A phenylalanine on a loop of TsaE marked one end of the site, beside a stretch of strand carrying two leucines. The target was this tRNA threonylcarbamoyladenosine biosynthesis protein, from the FCB group, and the binder was a 64-residue helical minibinder. All structures and binding outcomes here were computed, not measured.

Target: MTVAVEPVSAVGEFHPASASDTARLGLRLAAALKPGHLVALSGDLGAGKTCLIQGIAEGLGVTDIVNSPTFVLLNLYAGEDATGGELTVYHFDLYRLGSGEELEDIGGIEFFADPHGVSLVEWADRMPEVLPESRWEVCLEHGTTADERLIRWRHLVAKKVHGREIA

Starting design: MSKKQKKKRLKNALKIIALNAEELEEIIDNGDFDEETLEKIVQIATILIQQFKVFIKRAKSSLK

Backbone model:
């Protein structure tokens, strides 16, 4: 019997003591993700960002090596949803983009809404205007000391008003 | 999923593959074939392999 991974709550915070702790948080985040969800990553995550992303991808069934796309905009990985069905994991890095129009020109925004995918978006706070209103926001922050790290998250869910989504 | 949506998903995967193949060509054209450049070449080639895995899965799903 494998150890069950407890999904994160819709709002929370975590103080990792190690890279392994950060990767395990990634697994817990993945357990809360559903097809069509997007994770907007922000803050100074450094090496912690890589560990978190790898943990999320592992929890979404990705078996390939997941690297930060430092010189490409977008990677695709084959993953699995909770039923073992096909799931695409989209991994974006917005650091090098000059504008949201540039992202739109390559069709990147269309992938955010893929009901058969999950999007992991690094440097998402550089272009908040391109992000869907419904999303997970995950931020790595410094604590009160230089050694302390803090990861905060919240699941933003747009509300319907006369058939339209609102924040 | 409609046939139109299935075709769109295949073409979107191919578009991403094409973008990364263009990046690989640029690195080859502009690189000095030192260790750093060769590592980039291998990494993008690995990305392309993984993206073709996604493409193949989507194509197989469309056969149903």
């Amino acid at each position: 019997m494998t150890v069950a991974v407890e999904p994160v709550s819709a709002v929370g915070e975590f103080h990792p003591a190690s890279a392994s702790d950060t990767a395990r948080l990634g697994l817990r985040l993945a357990a809360a993700l559903k097809p069509g969800h997007l994770v907007a990553l922000s803050g100074d995550l450094g090496a912690g960002k890589t560990c978190l992303i790898q943990g999320i991808a592992e929890g979404l069934g990705v078996t390939d090596i997941v690297n930060s796309p430092t010189f490409v905009l977008l990677n695709l990985y084959a993953g699995e949803d909770a039923t073992g069905g096909e799931l695409t994991v989209y991994h974006f890095d917005l650091y090098r983009l000059g504008s949201g129009e540039e992202l739109e020109d390559i069709g990147g925004i269309e992938f955010f809404a893929d009901p058969h995918g999950v999007s992991l978006v690094e440097w998402a706070d550089r272009m908040p205007e391109v992000l869907p209103e419904s999303r997970w926001e995950v931020c790595l922050e410094h604590g009160t000391t230089a050694d302390e790290r803090l990861i905060r998250w919240r699941h933003l869910v747009a509300k319907k008003v006369h058939g339209r989504e609102i924040a | 999923m409609s046939k139109k949506q299935k075709k769109k998903r295949l073409k979107n995967a191919l578009k991403i593959i094409a973008l990364n193949a263009e990046e690989l060509e640029e690195i080859i054209d502009n690189g000095d074939f030192d260790e750093e450049t060769l590592e980039k070449i291998v990494q993008i080639a690995t990305i392309l392999i993984q993206q073709f895995k996604v493409f193949i899965k989507r194509a197989k799903s469309s056969l149903k």

The binder's first helix lay against target Val72, Leu74, Leu76, Ile106 and Phe111. Its second ran from that loop residue, Phe71, past Asp64 and Ala78 to Tyr90.

## Mutant 1: K15R and Q50N

Binder Lys15 packed against target Ile106 and hydrogen-bonded to its backbone, while Gln50 touched target Asp64 and Tyr77 and bonded to the Ile65 backbone. The predicted interaction was essentially unaffected by K15R with Q50N, and the start remained the running best. Arg15 only grazed the Ile106 region, and Asn50 kept the packing without the bond, so neither hydrogen bond seemed essential.

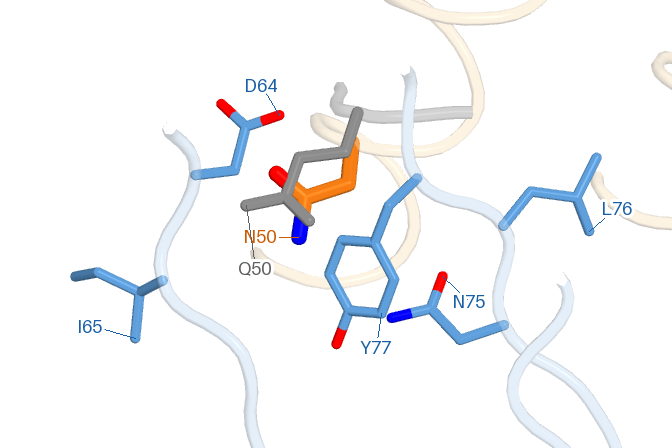
Q50N near target Asp64, Ile65 and Tyr77, with the old side chain gray, the new one orange and target residues blue. Only one of the repeated predictions is pictured each time, with dashes for its possible hydrogen bonds; the text goes by what most predictions agree on, which may be fewer bonds.

## Mutant 2: E23P and Q50E

Binder Glu23 rested on target Val72, and Gln50 lay against Asp64, Ile65 and Tyr77. With both changed, predicted binding was worse than the running best's. No reliable placement emerged. Proline may have disrupted the first helix, or Glu50 may have repelled target Asp64, but the pair could not be separated.

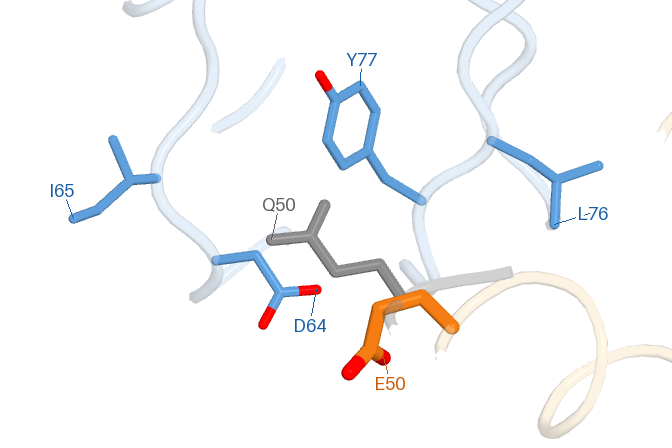
Q50E beside target Asp64, Ile65, Leu76 and Tyr77.

## Mutant 3: K53H and K57F

Binder Lys53 formed a salt bridge with target Asp64, and Lys57 packed against Ala78. The model estimated that the two changes diminished binding. It could not dock this mutant with confidence. Two flexible cations had become rings near an acidic surface, and either change could have been responsible.

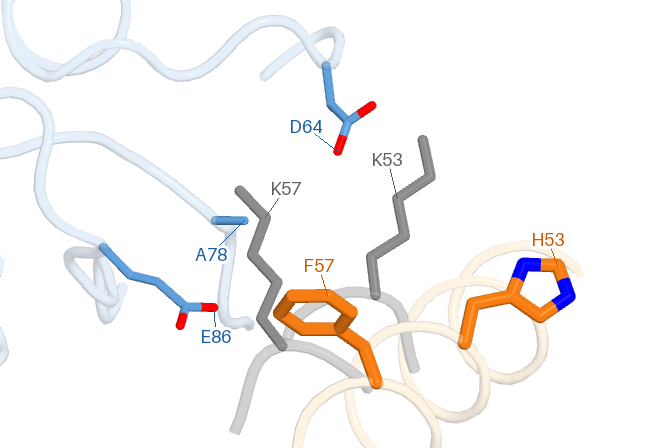
K53H and K57F with target Asp64, Ala78 and Glu86.

## Mutant 4: T46Q

Binder Thr46 had no persistent contact with the target. The computed binding of T46Q was on par with the running best, which was retained. Gln46 found no partner either. Binder Ile47 shifted from target Asn75 to Val72, and the salt bridges to target Asp64 and Asp114 disappeared at no apparent cost.

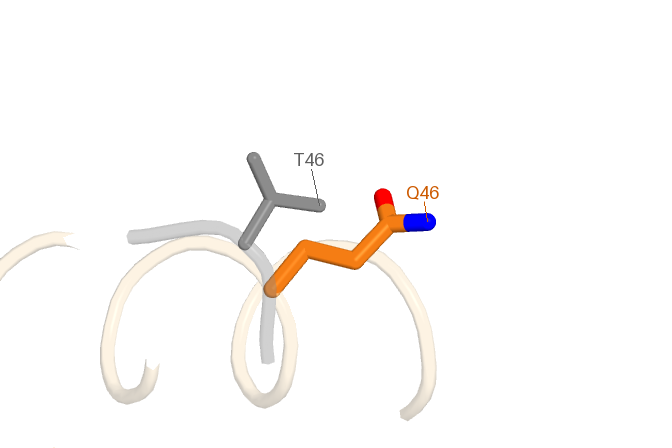
T46Q, with no target residue close enough to be drawn.

## Mutant 5: Q50N

This change alone shortened binder Gln50, which had reached target Asp64, Tyr77 and the Ile65 backbone. The modelled interaction was about the same, and the change was not kept. Asn50 touched only Asp64, suggesting that glutamine's extra reach contributed little.

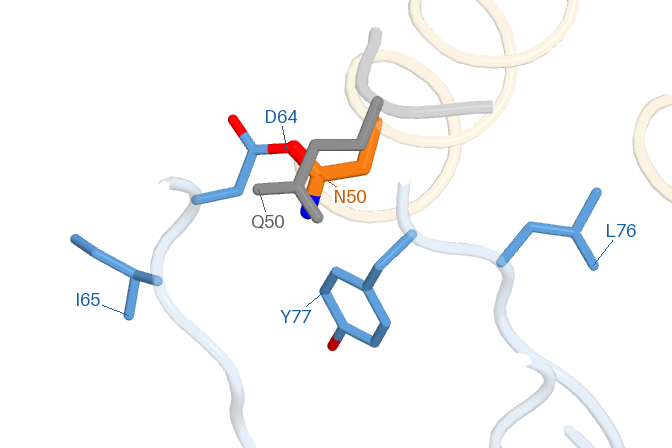
Q50N among target Asp64, Ile65, Leu76 and Tyr77.

## Mutant 6: Q50N and Q51D

The same shortening of binder Gln50 was paired with a change at Gln51, which packed against target Leu76. Predicted binding was far better, and this mutant became the running best. Asn50 touched target Asp64 and Tyr77, while Asp51 kept the Leu76 packing and added a hydrogen bond to its backbone. Since Q50N alone had been neutral, Q51D probably made the difference, at least alongside Asn50, through either the new bond or its smaller size.

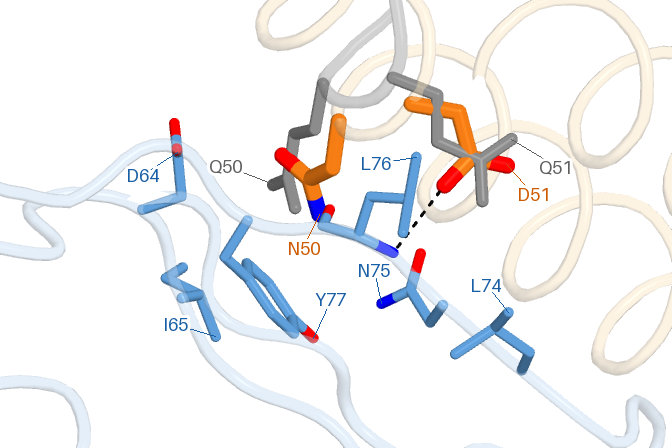
Q50N and Q51D with target Asp64, Ile65 and the Leu74 to Tyr77 stretch.

## Mutant 7: D51A

Binder Asp51 both packed against target Leu76 and bonded to its backbone. The model estimated that D51A left binding about unchanged, so aspartate stayed. Ala51 kept only the packing. Elsewhere, binder Ile27 reached target Phe71 as Asn20 and Glu23 left Val72. The hydrogen bond therefore looked dispensable, and a short side chain the likelier advantage over glutamine.

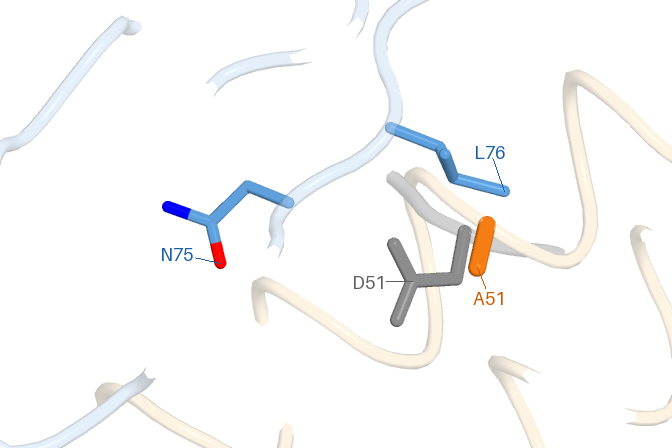
D51A next to target Asn75 and Leu76.

## Mutant 8: N20S

In the running best, binder Asn20 packed against target Val72 and hydrogen-bonded to the Leu74 backbone. The N20S mutant was predicted to bind far more weakly. Ser20 hardly reached either residue, and was presumably too short to secure the first helix to the strand.

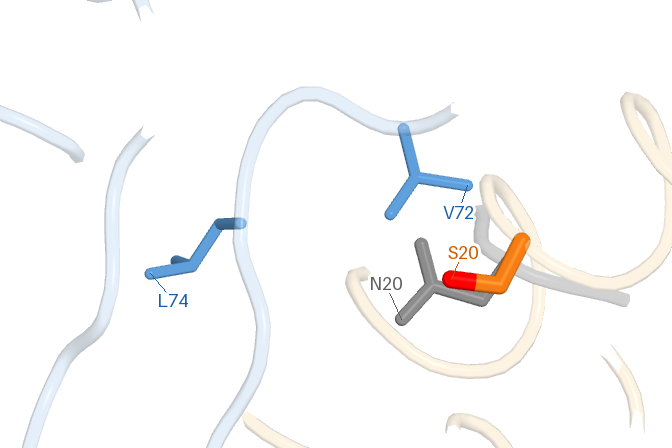
N20S facing target Val72 and Leu74.

## Mutant 9: D51F

Phenylalanine replaced binder Asp51, which sat against the side chain and backbone of target Leu76. The predicted interaction suffered badly, and no dependable complex was obtained. With alanine and aspartate both accommodated, the simplest reading was that the ring had no room between helix and strand.

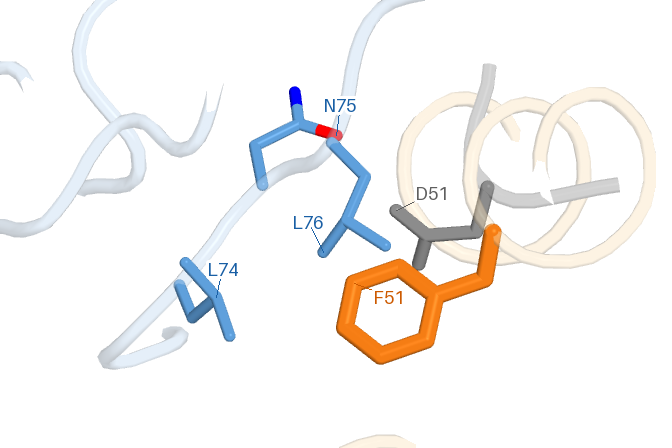
D51F beside target Leu74, Asn75 and Leu76.

## Mutant 10: N20D

This change turned the amide of binder Asn20, in contact with target Val72 and the Leu74 backbone, into a carboxylate. Computed binding was far worse than the running best's. Asp20 scarcely touched either residue, and the binder's Asp51 bond to Leu76 and Glu23 salt bridge to target Arg96 were also lost. Aspartate matches asparagine in size but cannot donate a hydrogen bond, so the site probably wanted a donor for a backbone carbonyl.

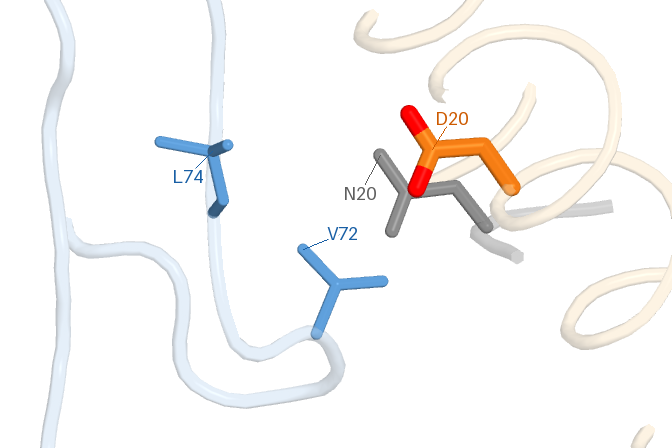
N20D opposite target Val72 and Leu74.

## Mutant 11: Q43E

Binder Gln43 lay against the target's Phe71. The model estimated little change in binding for Q43E, which was not carried forward. Glu43 merely brushed target Asn67, Pro69 and Phe71. Several binder contacts with Val72 lapsed while Ile27 gained Phe71, suggesting that packing around this loop could rearrange cheaply.

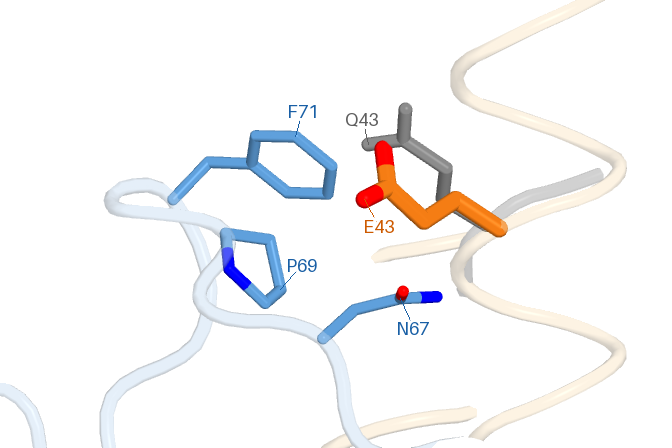
Q43E near target Asn67, Pro69 and Phe71.

## Mutant 12: N20D and E23L

Binder Asn20 engaged target Val72 and Leu74, while Glu23 touched Val72 and paired with Arg96. The double mutant's modelled binding was far weaker than the running best's. Leu23 found target Phe71, but Asp20 made no lasting contact, and binder Ile16 left Leu74. N20D alone had fared similarly, so the new hydrophobic contact apparently could not replace the amide.

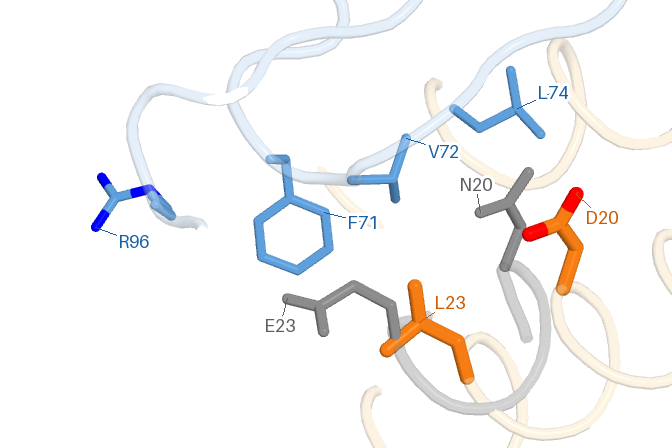
N20D and E23L with target Phe71, Val72, Leu74 and Arg96.

## Mutant 13: A13I and N20S

Binder Ala13 only skimmed target Leu76, and Asn20 held Val72 and the Leu74 backbone. With both changed, the predicted interaction suffered greatly. Ile13 packed against Leu76, but binder Ile16 lost that contact, and Ser20 again fell short. The serine probably sufficed to explain the result, leaving the value of A13I alone unknown.

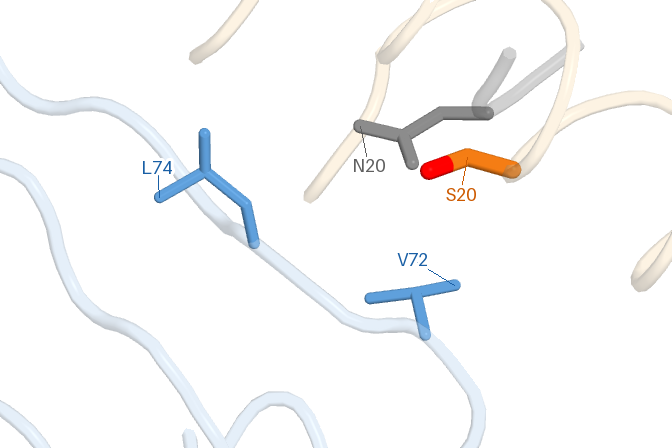
N20S alongside target Val72 and Leu74.

## Mutant 14: K53T

Binder Lys53 packed against target Asp64 and formed a salt bridge with it. Predicted binding for K53T roughly equalled that of the running best, so lysine stayed. Thr53 made only glancing contact with target Asp64 and Ala78. The salt bridge seemed to be worth little, as is common for solvent-exposed ion pairs.

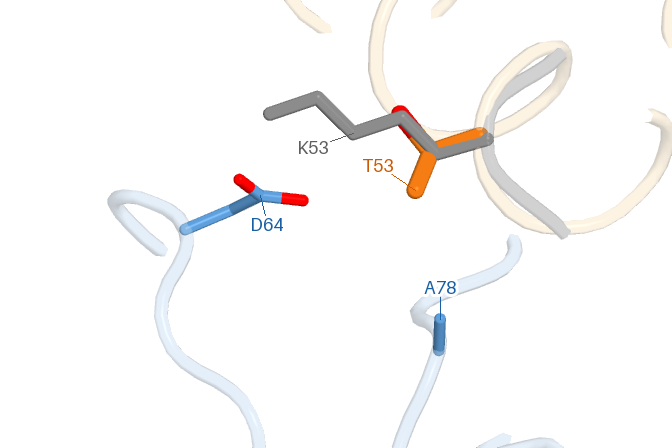
K53T near target Asp64 and Ala78.

## Mutant 15: K53H

Histidine, this time alone, replaced binder Lys53 and its ion pair with target Asp64. The model estimated that K53H boosted binding, and it became the running best. His53 hydrogen-bonded to Asp64 and packed against both Asp64 and Ala78. Nearby, binder Thr46 met target Ile65, and Asn50 bonded to that residue's backbone. The compact polar ring probably seated this part of the helix more snugly. This cast suspicion on K57F in mutant 3, although positions 50 and 51 had differed there.

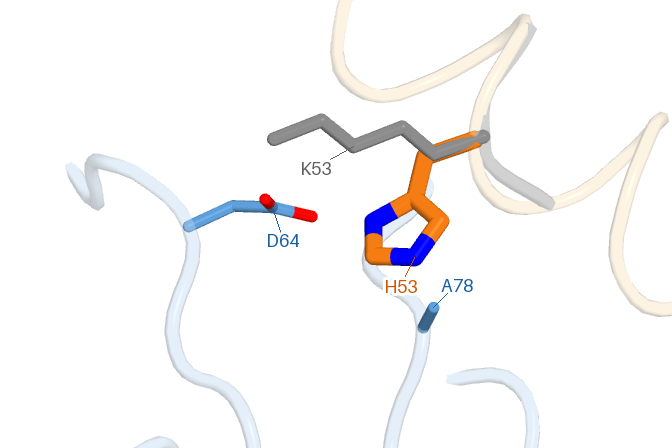
K53H with target Asp64 and Ala78.

## Mutant 16: H53A

Binder His53 bonded to target Asp64 and packed against Asp64 and Ala78. The computed binding of H53A was weaker than that of the running best. Ala53 had no consistent target contact, supporting the idea that the ring itself contributed.

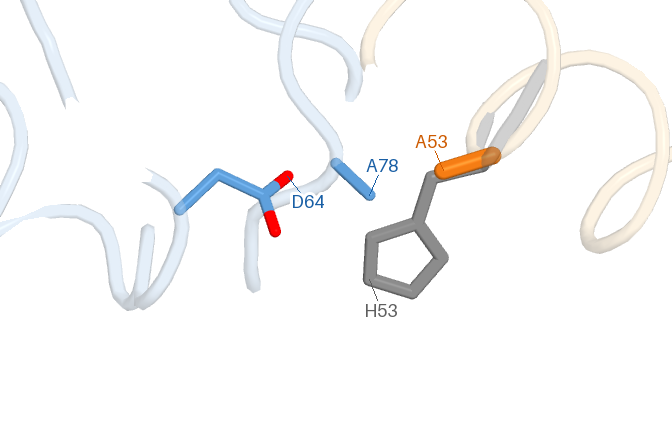
H53A near target Asp64 and Ala78.

## The final design

The best design overall was mutant 15, carrying Q50N, Q51D and K53H. It had a confidently modelled interface and was predicted to bind far better than the start.

Final design: MSKKQKKKRLKNALKIIALNAEELEEIIDNGDFDEETLEKIVQIATILINDFHVFIKRAKSSLK

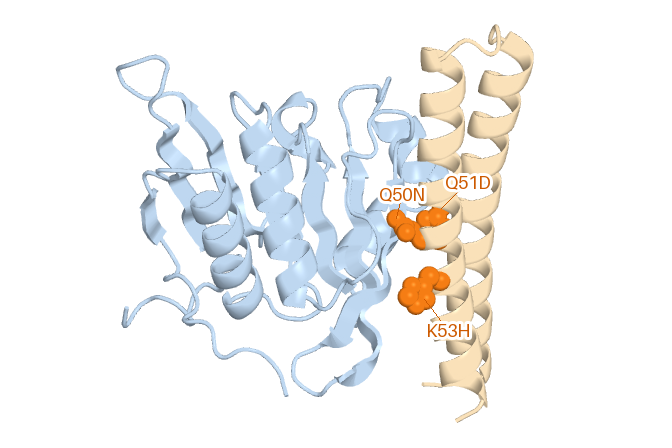
The final complex, with the target pale blue, the binder pale orange and the side chains that differ from the start as orange spheres.

The predictions favored a binder fitted closely to the target's Leu74 to Ala78 strand. They preferred asparagine at binder position 20, bonding to the Leu74 backbone, a small residue such as aspartate or alanine at 51 against Leu76, and histidine at 53 spanning Asp64 and Ala78. Binder Ile16, Ile47 and Val54 supplied hydrophobic packing, and Arg9 and Arg58 paired with target acids, though none of these was varied. Positions 15, 43 and 46 tolerated the polar replacements tried, as 50 did asparagine.

The predictions argued against serine or aspartate at binder position 20, a bulky ring at 51 and alanine at 53. Proline at 23, glutamate at 50 and phenylalanine at 57 remained suspect, having been tried only in pairs.